# Substitutions in a helical minibinder against FlgC

The starting design was a 67-residue minibinder that laid two helices against FlgC, a rod protein of the bacterial flagellar basal body.

Target sequence: MDLDRALTISAAGMRAQSARLRVVAENIANRESTGTTPGAEAYRRKTVTFGNRLDRALGTETVRVSRVGRDRSEMPTRFDPSHPAADANGYVSLPNVDSMVETMDMREAQRSYNANLAVLDITRGMLSRAIESLR

Starting design: GKEEKLKKKKKEAMKILREIIKIFKEIQEVLANSDKVSDDEADRKLHKKLLELKAAVKELKEAIKNN

Binder helix 1 ran along the target's C-terminal helix, setting mostly hydrophobic side chains against FlgC residues from L120 to L134. Helix 2 followed the target's N-terminal helix, with acidic residues at target R15 and R22, and also met the loop at target A57 and L58.

All structures and binding effects described here were computed, not measured. Each round modified the best design so far, called the template, and substitutions were kept only if the variant ranked higher.

Round 1. L50I weakened predicted binding. In the template, binder L50 lay against target T8 and L58, whereas the variant could not be placed on FlgC with confidence. Since the two side chains are equal in size, the site may be sensitive to shape, including branching near the backbone.

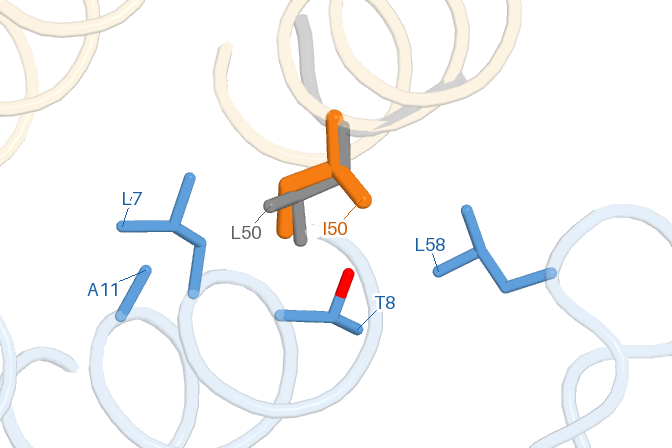
L50I near target L7, T8, A11 and L58, with the old side chain in gray, the new one in orange and target residues in blue. The close-ups each come from a single predicted structure, whose polar contacts are dashed; the text goes by what most predictions agree on, which may be fewer bonds.

Round 2. Of the template and the S34A variant, neither was predicted to be the better binder. The serine had hydrogen-bonded to target S18, while alanine only grazed target R15. That hydrogen bond apparently contributed little, and the template stayed as it was.

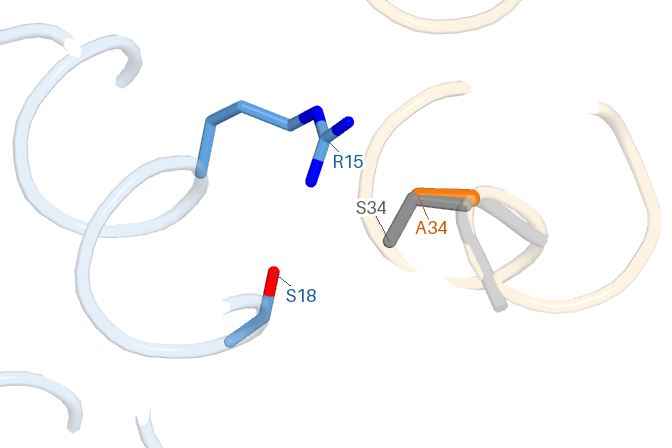
S34A beside target R15 and S18.

Round 3. The binder was modified through A13Y and L50Y, and its computed affinity fell. Binder A13 had only brushed target L134, L50 had rested on target T8 and L58, and the variant had no reliable pose. A tyrosine may be too bulky at position 50, where isoleucine had also fared poorly, but neither tyrosine was tested alone.

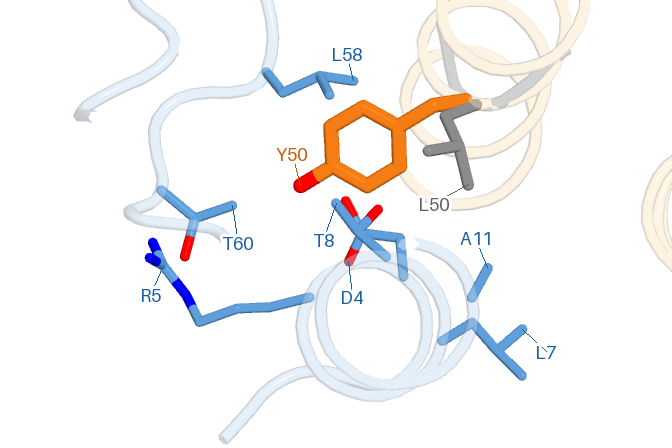
L50Y overlaid on the template's pose, among target residues including L7, T8, A11 and L58.

Round 4. The sequence containing L17W and L51M was predicted to bind more loosely. The leucines had covered separate patches, binder L17 on target A130 and I131, and binder L51 on target A57 and L58. No dependable model of the complex emerged. Crowding by the large tryptophan is plausible, though the methionine could share responsibility.

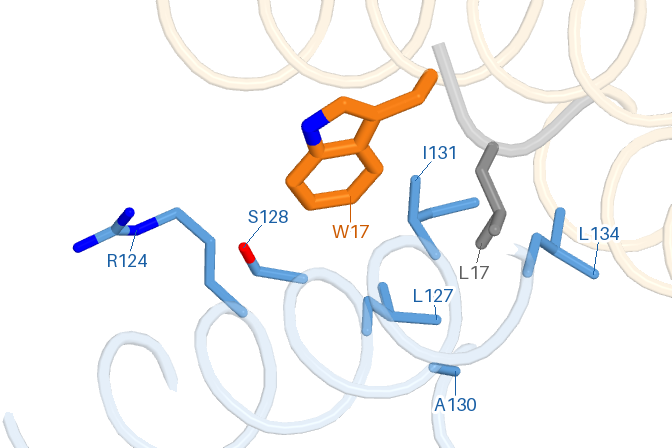
L17W amid target residues including L127, A130, I131 and L134.

Round 5. L17F with V57H had no appreciable effect on predicted binding. The phenylalanine stayed on target I131 and traded target A130 for L127. The histidine kept valine's contact with target D4, added a hydrogen bond to it and reached target L3. Both rings seemed to fit, but without a net gain neither was kept.

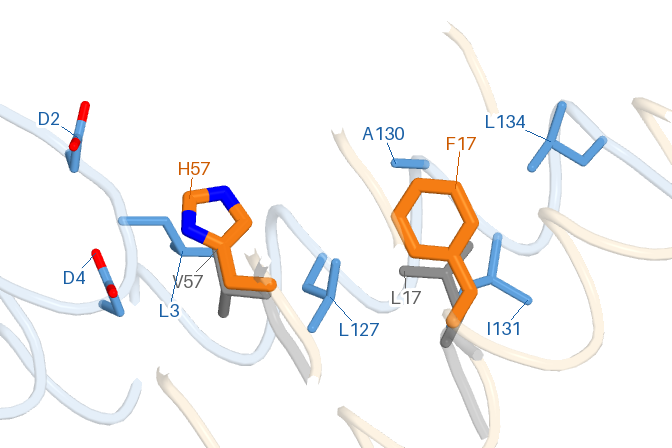
L17F and V57H with target residues including L3, D4, L127 and I131.

Round 6. Between the template and the V57K variant, the predictions favored neither. Where valine had simply leaned on target D4, lysine also formed salt bridges with target D2 and D4. Binder F24 and I27 gained packing, but binder K61 lost its bridge to target D2, and binder S34 and A42 lost contacts too. The gains and losses may have cancelled.

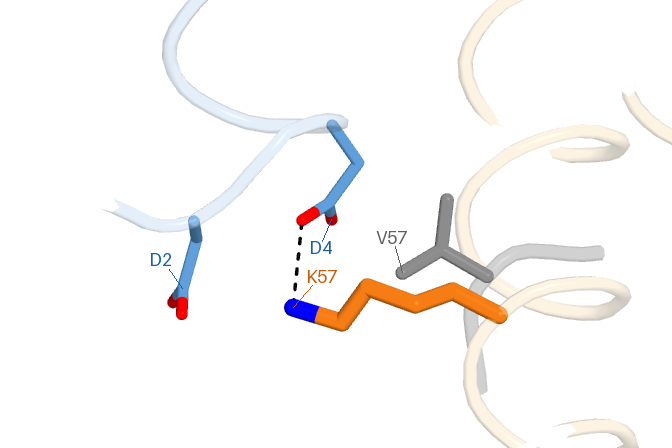
V57K beside target D2 and D4.

Round 7. S34A and H47E were introduced together, and modelled affinity fell. Binder S34 had hydrogen-bonded to target S18, and binder H47 to target D55 while touching target L58. The variant's placement was uncertain. Because S34A alone had been neutral, H47E was the likelier cause, perhaps by putting a negative charge next to target D55.

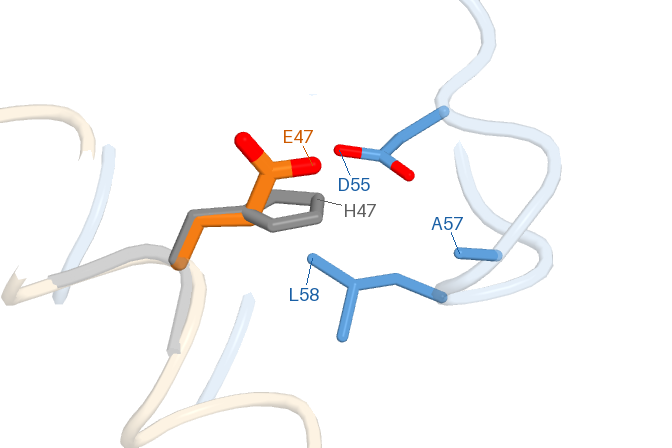
H47E overlaid on the template's pose, near target D55, A57 and L58.

Round 8. The sequence containing D39K was expected to bind FlgC less tightly. The aspartate had formed salt bridges with target R15 and R22, along with a backbone hydrogen bond to R15. With lysine, no convincing binding mode was found, probably because a positive charge now faced those arginines.

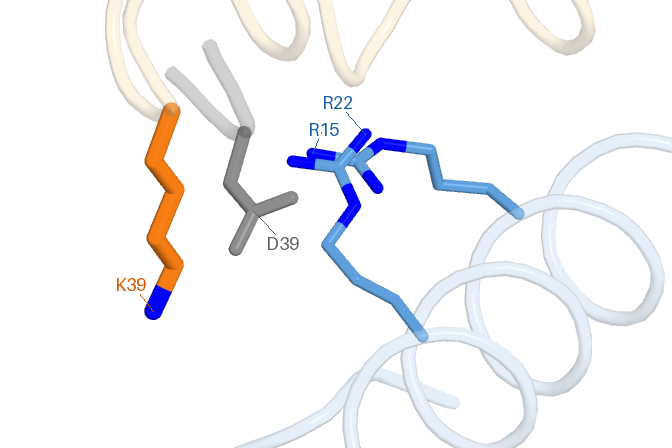
D39K with target R15 and R22.

Round 9. K61H left predicted binding about the same. The lysine had paired with target D2, whereas histidine made no lasting contact with FlgC. This salt bridge at the end of the interface seemed dispensable, as solvent-exposed ion pairs often are.

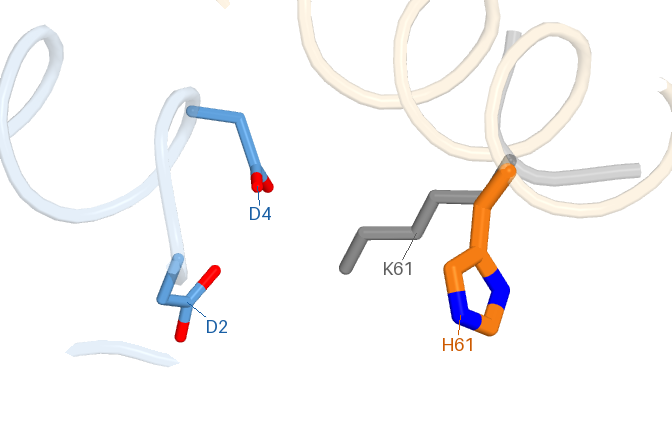
K61H near target D2 and D4.

Round 10. Of the template and the A42V variant, neither came out ahead in computed affinity. Valine sat against target R15 just as alanine had, while binder L46 lost contact with target A11. The extra bulk found no new partner.

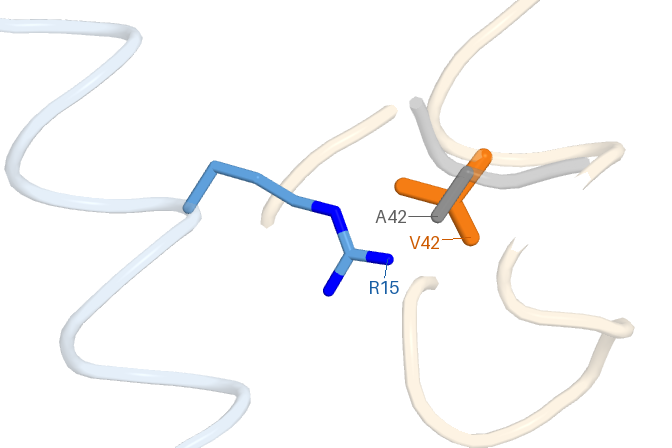
A42V next to target R15.

Round 11. With K54F in the binder, predicted affinity dropped. The lysine had lain along target L58 and hydrogen-bonded to the backbone of target A57 and L58. The variant could not be positioned reliably. A phenyl ring cannot donate such hydrogen bonds, which may explain the loss.

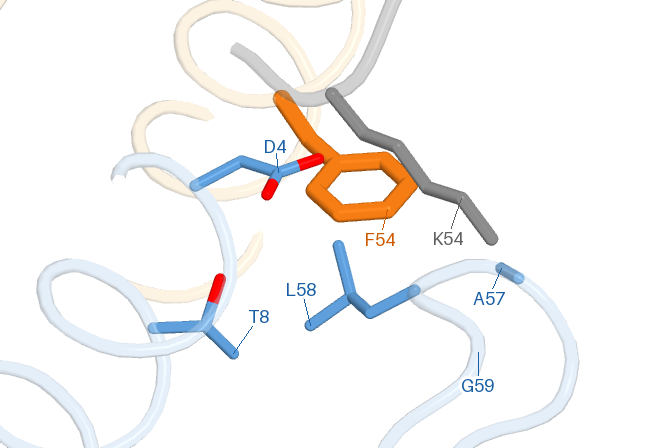
K54F near target D4, T8, A57, L58 and G59.

Round 12. The sequence containing K54M bound more loosely in the predictions. Again, no trustworthy pose replaced lysine's hold on target A57 and L58. Methionine is long and flexible like lysine, so the missing amino group seemed a better explanation than shape for both results at this position.

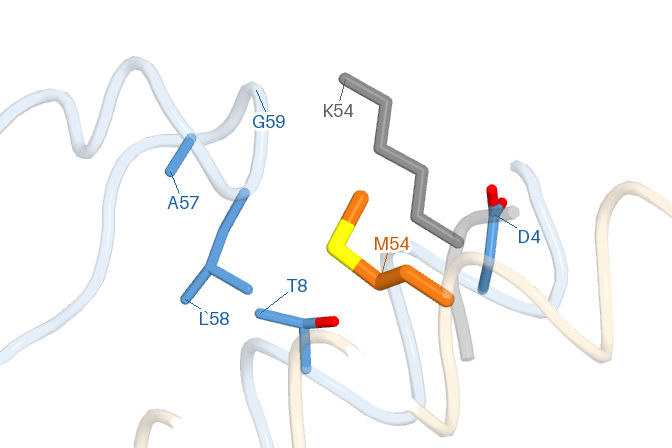
K54M near target D4, T8, A57, L58 and G59.

Round 13. K25D improved predicted binding. The lysine, on helix 1, had no stable partner on FlgC, but aspartate formed a salt bridge with target R124. Binder V57 also picked up target L3. Reversing the charge probably helped by complementing the nearby arginine, and this variant became the template.

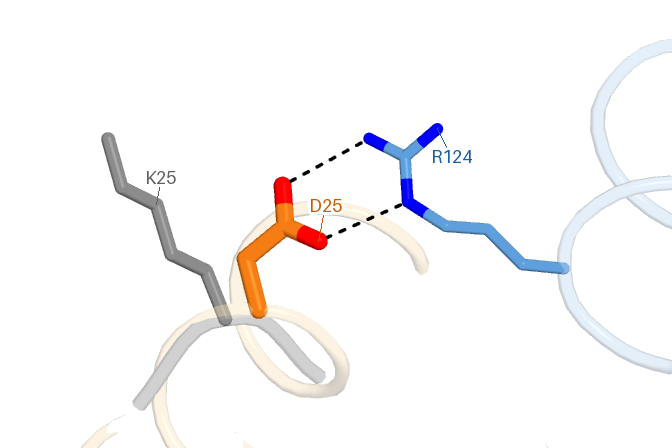
K25D with target R124.

Round 14. Of the new template and the variant with M14K and K54M, the better predicted binder was the template. Binder M14 had touched target L134 and R135; lysine there kept only L134, adding a hydrogen bond to its backbone. Binder M54 still rested on target A57 and L58, but without the backbone hydrogen bonds. Binder K10 and V57 also lost contact with target L134 and L3, respectively. The result agreed with round 12, leaving the effect of M14K itself unresolved.

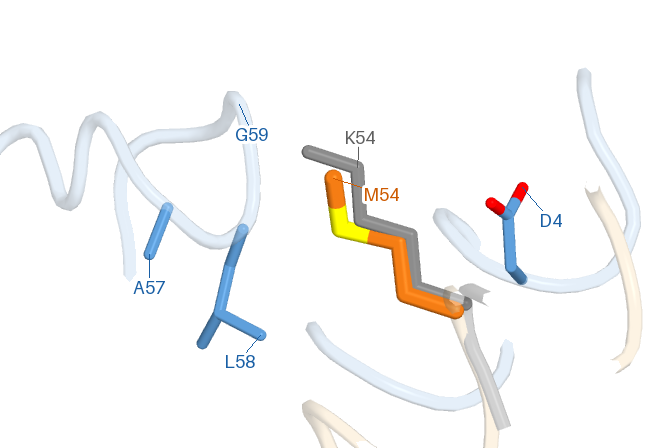
K54M with target D4, A57, L58 and G59.

Round 15. The binder was modified through L17I and Q28K, and its computed affinity rose. Isoleucine contacted target L127 and I131 in place of A130 and I131. In this template the glutamine only skimmed target L117, L120 and D121, whereas lysine lay against L117 and formed a salt bridge with D121. Binder I21 also shifted from target I131 to R124. Either the ion pair or the repacking could have supplied the gain, and both substitutions joined K25D in the template.

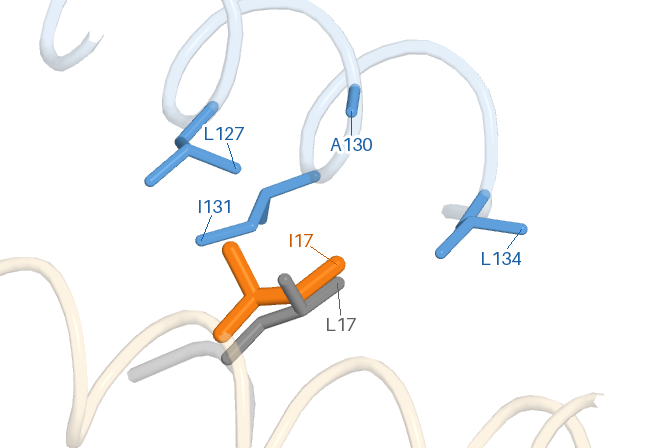
L17I among target L127, A130, I131 and L134.

Round 16. The sequence containing L46E was predicted to bind far more loosely. The leucine had nestled against target A11 and R15. Glutamate formed a salt bridge with target R15, but binder D39 lost its own bridge to that arginine. Binder S34 lost its hydrogen bond and K54 its packing on target L58, although binder R18, I27 and L50 gained contacts. The likely cost was burying a charge at a hydrophobic position, merely to compete for an arginine that was already paired.

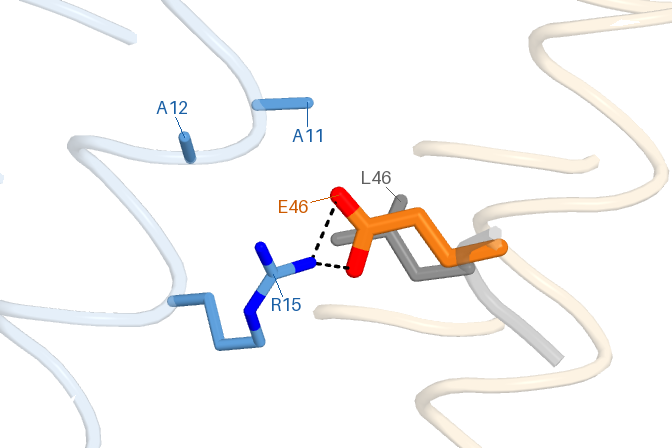
L46E beside target A11, A12 and R15.

Round 17. F24I greatly improved predicted binding and was kept. The phenylalanine had touched target L7, T123, R124 and L127, while isoleucine touched only L7 and R124. Binder D25 now packed against target R124 as well as pairing with its charge. The smaller side chain may have let the helices seat better, but the contacts alone did not explain so large a gain.

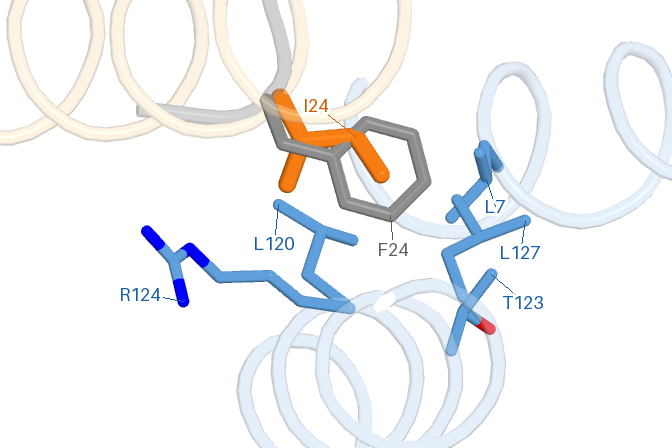
F24I among target L7, L120, T123, R124 and L127.

The best design overall carried L17I, F24I, K25D and Q28K. It ranked far above the starting design in predicted binding, and its interface was modelled with confidence.

Final design: GKEEKLKKKKKEAMKIIREIIKIIDEIKEVLANSDKVSDDEADRKLHKKLLELKAAVKELKEAIKNN

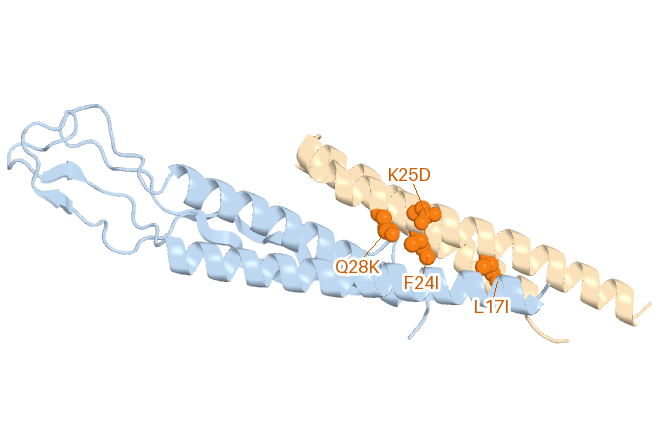
The whole final complex, with FlgC in pale blue, the binder in pale orange and the side chains that differ from the start as orange spheres.

On binder helix 1, the predictions favored a hydrophobic face of M14, I17, I20, I21, I24 and L31, with isoleucine much preferred to phenylalanine at position 24. Alongside it they favored charges complementary to the target: aspartate at 25 for target R124, and lysine at 28 for target D121, although that lysine was tested only together with L17I.

On helix 2, they favored keeping an acid at 39 for target R15 and R22, leucines at 46 and 50, lysine at 54 to hydrogen-bond to the target loop's backbone, and probably histidine at 47. Binder positions 34, 42, 57 and 61 tolerated the single substitutions tried, without benefit. The changes they disfavored were a positive charge at 39, an acid at 46 and probably at 47, a β-branched or possibly a bulky residue at 50, and a nonpolar side chain at 54.